A binder for this site on the immunity protein Imm1, from Streptosporangiales, faced a mixed chemical surface: a helix rich in acidic side chains, next to loops bearing both polar and hydrophobic groups. Covering such a surface strips water from its polar atoms, a cost that new contacts have to repay.

Target sequence: MTADKVLGDAIRAVQRDMEATGLPGRLGFAVPDWDDLGYLRVEYQGQYSGSGLRGEEKHEPVTALVLIADLAQEVIAEQEWRTWPTCPEHSLGLHPKRVDQAALWMCEGAGGHPVAAIGELA

Starting sequence of the 70-residue minibinder: RRRRLLKLFRKLRRLERESGDEEEALERVFDEIEDEDLADSFYEALERLDIYGISREEFREMYRRHKRRR

The predicted pose of the binder on its target:
């Protein structure tokens, strides 16, 4: 699949999770004017992720989901000054992880457990 | 004060992404934390953000161990 489709599907999945959990705002991709290297970054409410998107992860859907969720989580935490998303059972922050061929929101409570696939929070 | 904590937080996440080693990344951030009050404030920020799952006890032990070596 093309890099544009892979990245678009990934950011739309994280956007669905924001909407499902009541977090306001919209994610996007942007290249900040001050970034001479020109890498795309995840953008949320005028703030940019600390890392840009490099080459190869843009072509693999599971890797892209985990990375985009991680970058979105970072910029949301900075802007909202709180963790998002959280485990409904443990109230702990969730971690985007690859488990086999899936991109999951993982909770570290009770010895660790999956909560949902990225894009499928309820 | 929040601005300083956010710079440390951003650095920590960047280093973790680059190295893949959460403990190493945190130790490198400790180089920029020169007193325990800032370290405690940074832990409270991490706990509020709850992204790394580190306990207060683990955090203090890592910080103190790092500072003994330096």
């Amino acid at each position: 699949m093309t890099a544009d489709k892979v990245l678009g599907d990934a950011i739309r999945a994280v956007q669905r999770d924001m909407e499902a959990t009541g977090l306001p705002g919209r994610l996007g991709f942007a290249v900040p004017d001050w970034d001479d290297l020109g890498y795309l970054r995840v953008e949320y409410q005028g703030q940019y992720s600390g890392s840009g998107l490099r080459g190869e992860e843009k072509h693999e859907p599971v890797t892209a989901l985990v990375l985009i969720a991680d970058l979105a989580q970072e910029v949301i935490a900075e802007q909202e000054w709180r963790t998002w998303p959280t485990c409904p059972e443990h109230s702990l922050g969730l971690h985007p992880k690859r488990v086999d061929q899936a991109a999951l929101w993982m909770c570290e409570g009770a010895g660790g457990h999956p909560v949902a696939a990225i894009g499928e929070l309820a | 004060r929040r601005r300083r904590l956010l710079k440390l937080f951003r650095k920590l996440r960047r280093l973790e992404r680059e190295s893949g080693d959460e403990e190493e990344a945190l130790e490198r951030v400790f180089d920029e934390i020169e007193d325990e009050d800032l370290a405690d404030s940074f832990y409270e920020a991490l706990e509020r953000l709850d992204i790394y799952g580190i306990s207060r006890e683990e955090f203090r032990e890592m910080y103190r161990r790092h500072k003994r070596r330096r």

All structures and outcomes here were computed, and none was confirmed by experiment. Each variant was made from the best design so far, called the reference, and replaced it only by ranking higher. Residues belong to the binder unless marked as the target's.

## L49E

Leu49, in helix 3, became glutamate, putting a charge in place of a hydrophobic side chain. Its contacts were unknown, because the starting design could not be placed reliably on the target. The variant ranked lower. Its placement was also uncertain, leaving no structural explanation.

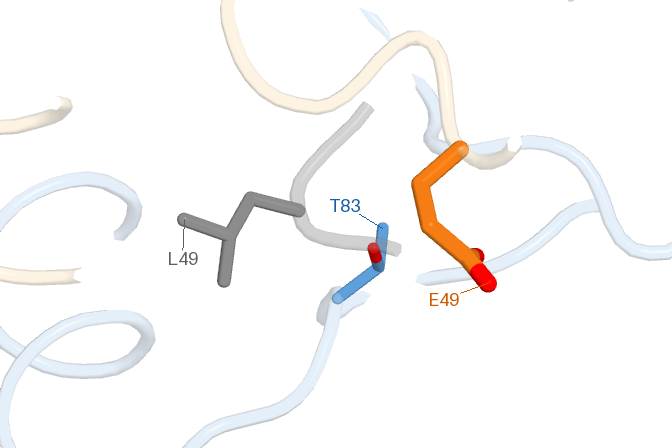
L49E near target Thr83, with the old binder laid onto the new pose, the old side chain gray, the new one orange and the target blue. Dashes in these pictures mark polar contacts in a single prediction; a bond that most other predictions lack is treated as absent in the text.

## R2M/F9Y/A45R

These swaps changed Arg2 and Phe9 in helix 1 and Ala45 in helix 3, none of which had assignable contacts. The variant came out behind in the prediction. No dependable pose emerged, and the loss could not be traced to any one swap.

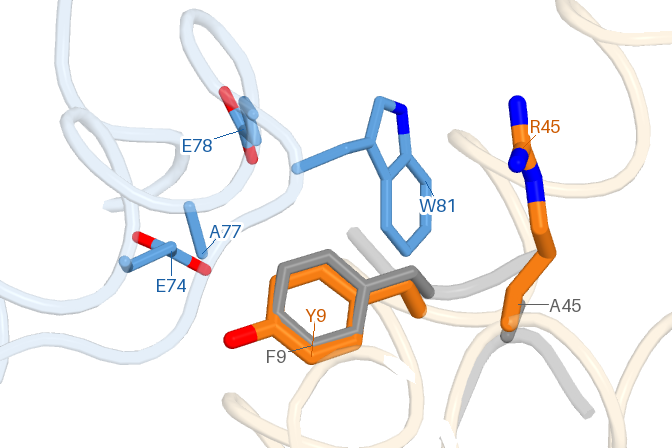
F9Y/A45R with target Glu74, Ala77, Glu78 and Trp81.

## R17K

Lysine replaced Arg17 in helix 1, keeping the positive charge at a position whose partners were unknown. The design ranked lower, again without a pose reliable enough to show why.

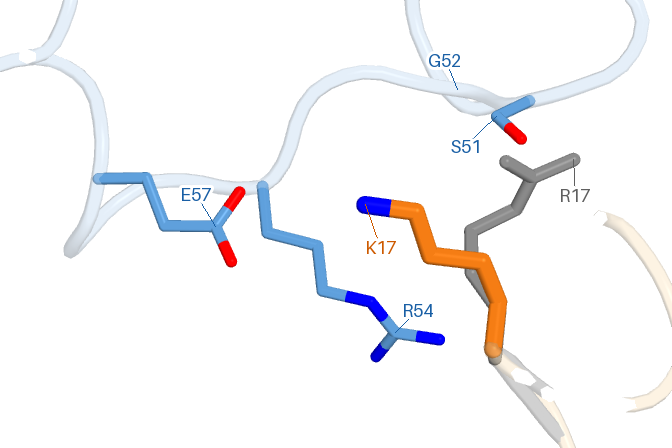
R17K near target Ser51, Arg54 and Glu57, with the old binder laid onto the new pose.

## F9Y

Phe9, still without defined contacts, gained a hydroxyl group as the sole change. The modelled interface improved, and this variant became the reference. The binder now had a credible pose, with Tyr9 resting against target Ala77 and Glu78. A more polar ring may suit the edge of this acidic helix, although no hydrogen bond from the hydroxyl was seen. The earlier triple swap therefore probably suffered from R2M, A45R or both.

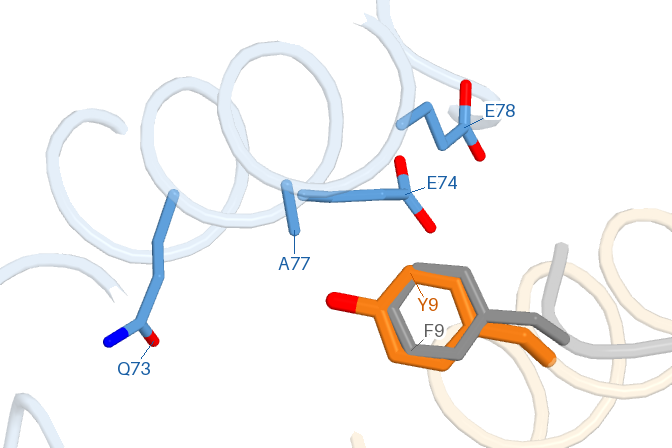
F9Y with target Gln73, Glu74, Ala77 and Glu78.

## L6I/D50S/I51N

Leu6 in helix 1 had lain against target Glu78 and Trp81. Asp50, at the end of helix 3, had touched target Thr83, Leu92 and Gly93, hydrogen-bonding to the glycine's backbone. In the following loop, the backbone of Ile51 had bonded to target His95. Predicted binding was far stronger, and all three swaps were carried forward.

Ile6 kept the same partners, while Ser50 and Asn51 hydrogen-bonded through their backbones to target Thr83. Asn51 also nestled against target Thr83 and Leu92, bonded to the backbone of target Ser91 and paired backbone to backbone with target Gly93. Elsewhere, Arg10 reached target Glu78 and Tyr52 reached target His95, while Arg17 left target Leu71 and Leu49 left target Arg82. The fit of asparagine to the loop backbone was a plausible source of the gain, but no swap was isolated.

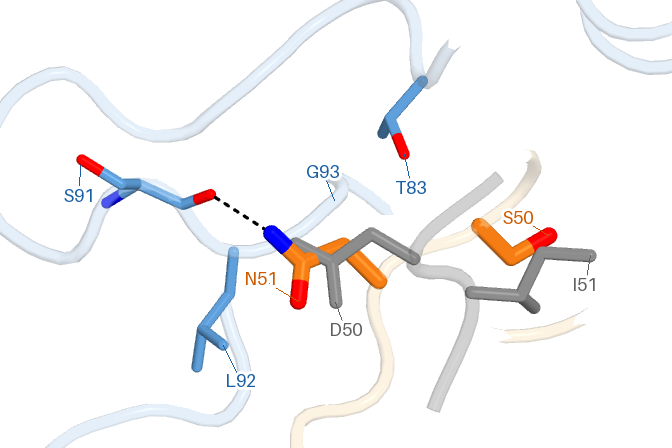
D50S/I51N with target Thr83, Ser91, Leu92 and Gly93, the old binder laid onto the new pose.

## E32D

Glu32 in helix 2, which had no lasting contact with the target, was shortened to aspartate. The ranking hardly moved. Asp32 also stayed clear of the target, so this conservative swap probably had little to disturb.

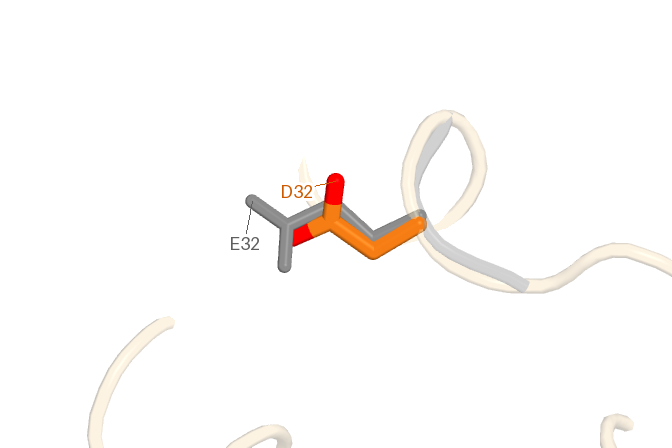
E32D, with no target residue near enough to draw.

## Y9L

Leucine replaced Tyr9, which by now lay against target Glu74 and Glu78. The variant came out about level in the prediction, so tyrosine stayed. Leu9 made no persistent contact, and the backbones of Ser50 and Asn51 lost their bonds to target Thr83. New contacts may have compensated: Arg17 with target Leu67, Leu49 with target Glu78, and Tyr52 with target Glu108.

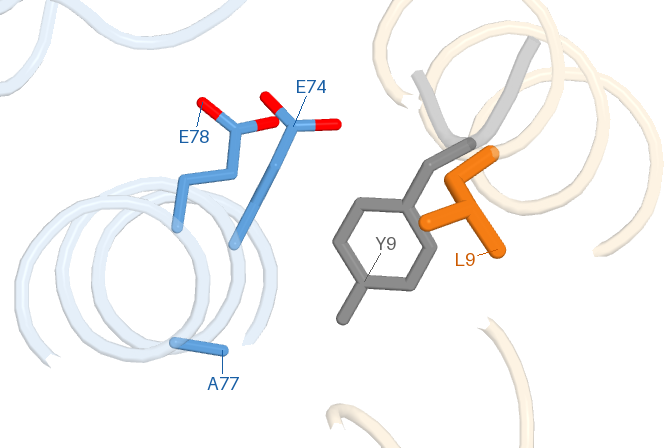
Y9L with target Glu74, Ala77 and Glu78.

## R48W/S50L/Y52W

Arg48 in helix 3 had leaned on target Trp81 and Arg82 and hydrogen-bonded to the tryptophan's backbone. The backbones of Arg48 and Ser50 had bonded to target Thr83, and Tyr52 had touched target His95. The modelled interface deteriorated sharply.

Trp48 kept its packing with target Trp81 and its backbone bonds to target Thr83, but lost the arginine's other contacts. Leu50 only grazed the target, Asn51 lost its bond to target Thr83, and Trp52 stayed on target His95. Added bulk may have pushed the helix end out of position.

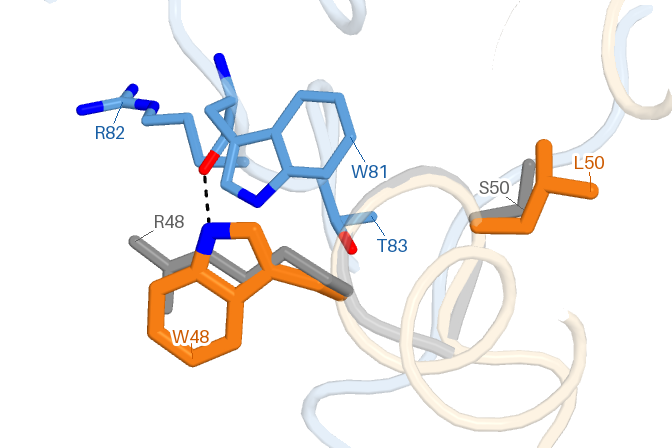
R48W/S50L with target Trp81, Arg82 and Thr83.

## I6K/Y9K/R48W

Lysines replaced Ile6 and Tyr9, which together had covered target Glu74, Glu78 and Trp81, and tryptophan replaced Arg48 beside target Trp81 to Thr83. The variant ranked far lower and could no longer be placed reliably. Although lysine complements acids, its charge may have been a poor substitute for the lost packing. The effect of R48W could not be separated out.

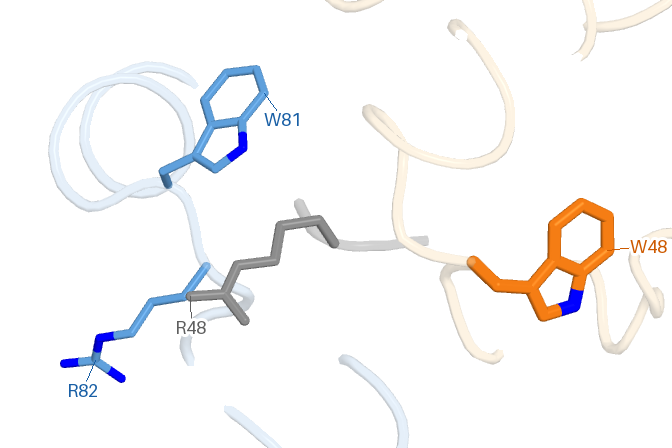
R48W near target Trp81 and Arg82, with the variant laid onto the earlier design's pose.

## I6M/L49Y/N51Y

Ile6 had touched target Glu78 and Trp81, Leu49 had sat against target Ala77 and Trp81, and Asn51 had bonded to target Thr83, Ser91 and Gly93. With methionine and two tyrosines in their places, predicted binding was far weaker. The pose became uncertain, so crowding by the new rings remained only a possible explanation.

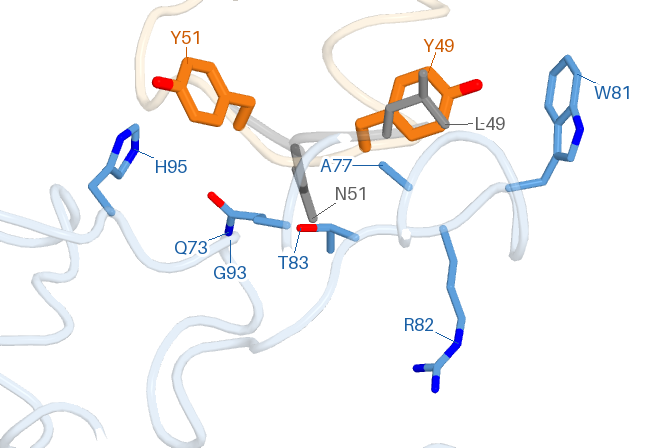
L49Y/N51Y with target Ala77, Trp81, Thr83, Gly93 and His95.

## R10K/R13N/E47A

In helix 1, Arg10 had formed a salt bridge with target Glu78, while Arg13 had formed one with target Asp70 and hydrogen-bonded to target Gln73. Glu47 in helix 3 had merely brushed target Thr83. This variant fell far behind in the prediction, leaving no trustworthy pose. Asparagine is short and neutral, and lysine lacks arginine's broad hydrogen-bonding head, so poorer pairing with the acidic helix was a likely but unproven cause.

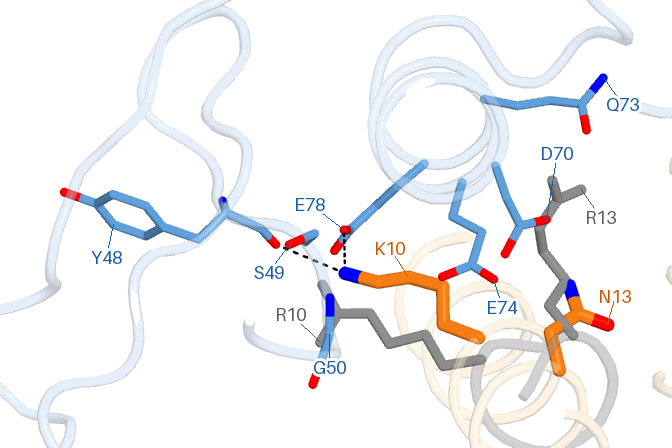
R10K/R13N with target Gly50, Asp70, Gln73, Glu74 and Glu78.

## R2I/R10H/S50Y

Arg2 had rested on target Trp81, Arg10 had engaged target Gly50 and Glu78, and the Ser50 backbone had bonded to target Thr83. The three swaps together ranked far lower.

Ile2 scarcely reached target Trp81. His10 touched target Gly50 and Glu74, but offered target Glu78 a hydrogen bond in place of the salt bridge, and Tyr9 lost that glutamate. Tyr50 kept the backbone bond and added contacts with target Gln73 and His95, which apparently did not offset the losses along helix 1.

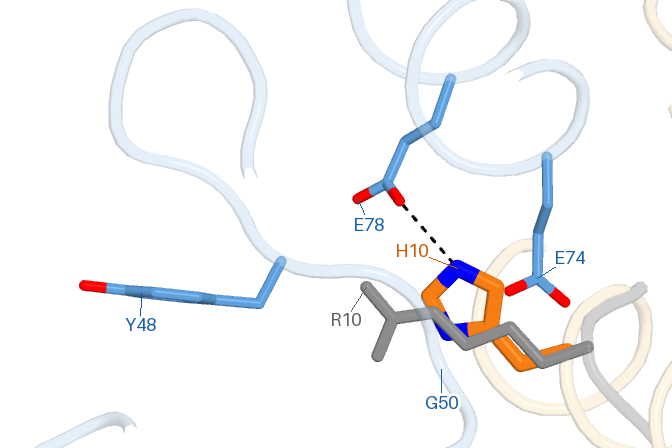
R10H with target Tyr48, Gly50, Glu74 and Glu78.

## R1M/R48I/Y52S

Arg1, at the N-terminus, had no stable partner, Arg48 had lain along target Trp81 to Thr83, and Tyr52 had touched target His95. The variant came out ahead in the prediction and became the reference.

Met1 stayed free, and Ser52 only skimmed target Leu92. Ile48 kept the packing against target Trp81 and the backbone bonds to target Thr83, suggesting that arginine's other contacts were dispensable. A compact hydrophobic group may suit that ring, but Trp48 had made the same contacts, so these alone did not explain the gain.

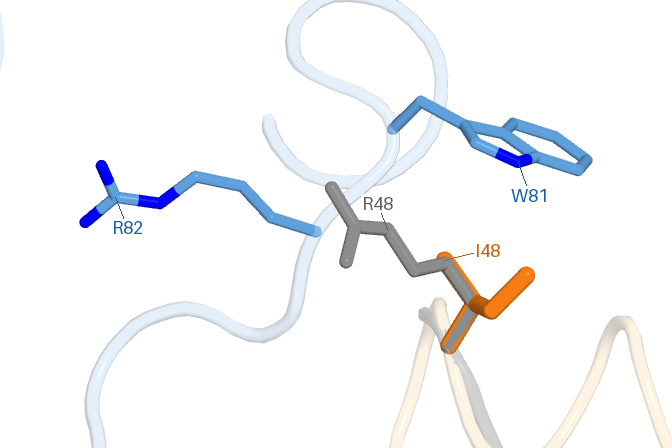
R48I with target Trp81 and Arg82.

## N51T

Threonine replaced Asn51, which had linked target Thr83 with the target loop from Ser91 to Gly93. Predicted binding weakened greatly. Thr51 shifted onto target Gly93, Leu94 and His95, bonding to the histidine and losing the asparagine's hydrogen bonds. The shorter, branched side chain probably could not reach the backbone of target Ser91 as the amide had.

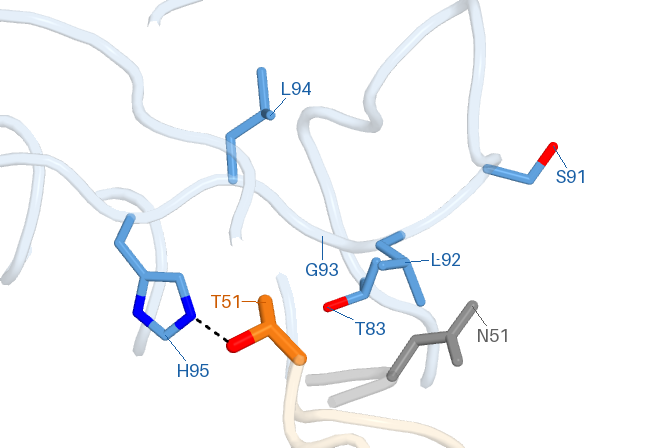
N51T with target Thr83 and Ser91 through His95.

## E22Y

Tyrosine took the place of Glu22 in helix 2, which had formed a salt bridge with target Lys97 while sitting near the like charge of target Glu108. Predicted binding was essentially unchanged, and glutamate was retained. Tyr22 had no lasting partner, so lost attraction and relieved repulsion may have cancelled. Target Glu74 also gained a contact with Arg10 and lost its salt bridge to Arg17.

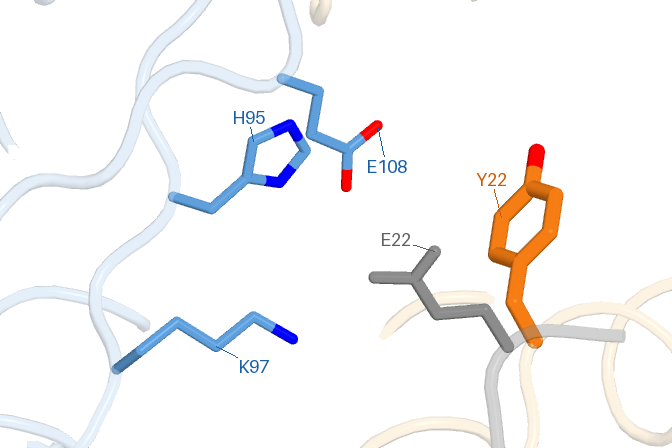
E22Y with target His95, Lys97 and Glu108.

## S50Y

Ser50, whose backbone had bonded to target Thr83, became tyrosine with no accompanying swap. The modelled interface deteriorated. Tyr50 lay against target His95, and both it and Asn51 lost their backbone bonds to target Thr83. The ring may have displaced the helix end, though Y9L had shed the same bonds without a clear penalty.

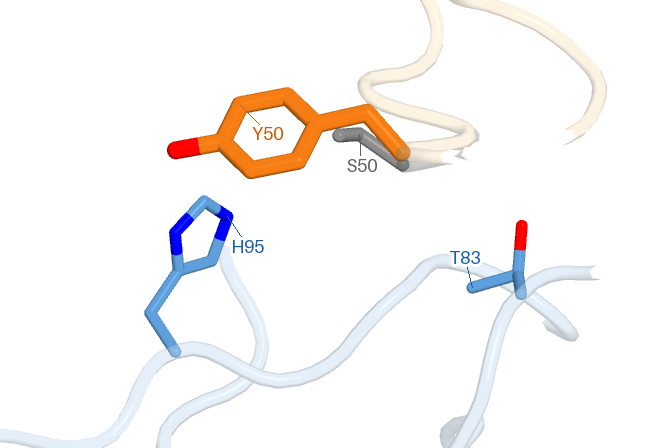
S50Y with target Thr83 and His95.

## K11R

Lys11, a helix 1 residue with no consistent partner on the target, became arginine. The variant ranked about the same and was not kept. Arg11 preserved the charge and likewise stayed out of the interface, which probably explained the tie.

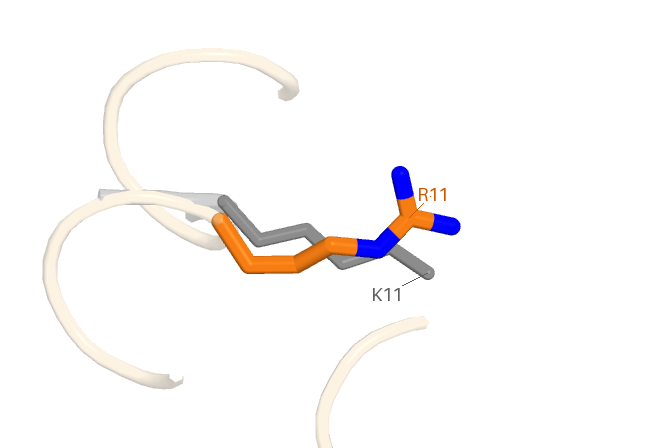
K11R, with no target residue close enough to show.

## The final design and what the site favored

The best design was the R1M/R48I/Y52S variant, which carried R1M/L6I/F9Y/R48I/D50S/I51N/Y52S in all. It ranked far above the start and had a confidently predicted interface.

Final sequence: MRRRLIKLYRKLRRLERESGDEEEALERVFDEIEDEDLADSFYEALEILSNSGISREEFREMYRRHKRRR

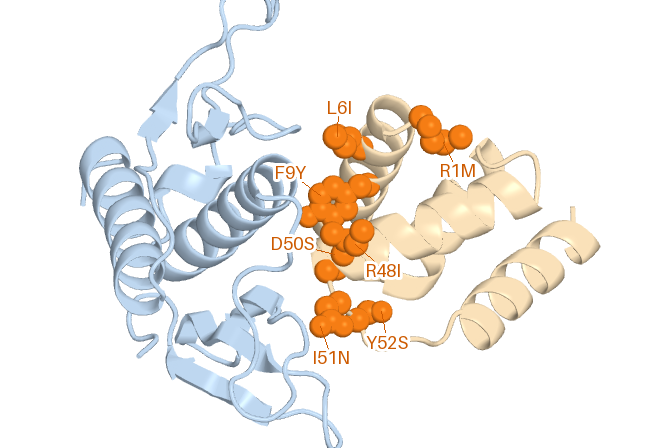
The final complex, with the target pale blue, the binder pale orange and side chains that differ from the start as orange spheres.

The predictions favored arginines at binder positions 10, 13 and 17, forming salt bridges with target Asp70, Glu74 and Glu78. Tyrosine at position 9 helped establish the pose, although leucine was later tolerated. Target Trp81 was surrounded by Arg2 and by the aliphatic Ile6, Ala45, Ile48 and Leu49. At the end of helix 3, the models preferred a small residue at position 50 and asparagine at 51, with the binder backbone bonded to target Thr83 and Gly93.

The clearest things to avoid in the predictions were threonine at position 51 and tyrosine at 50, each tested alone. Combined swaps also argued, less directly, against replacing Arg10 or Arg13, putting lysine at 6 and 9, or adding large rings at 48 and 49. Positions 11, 22 and 32 accepted the swaps tried with little predicted effect.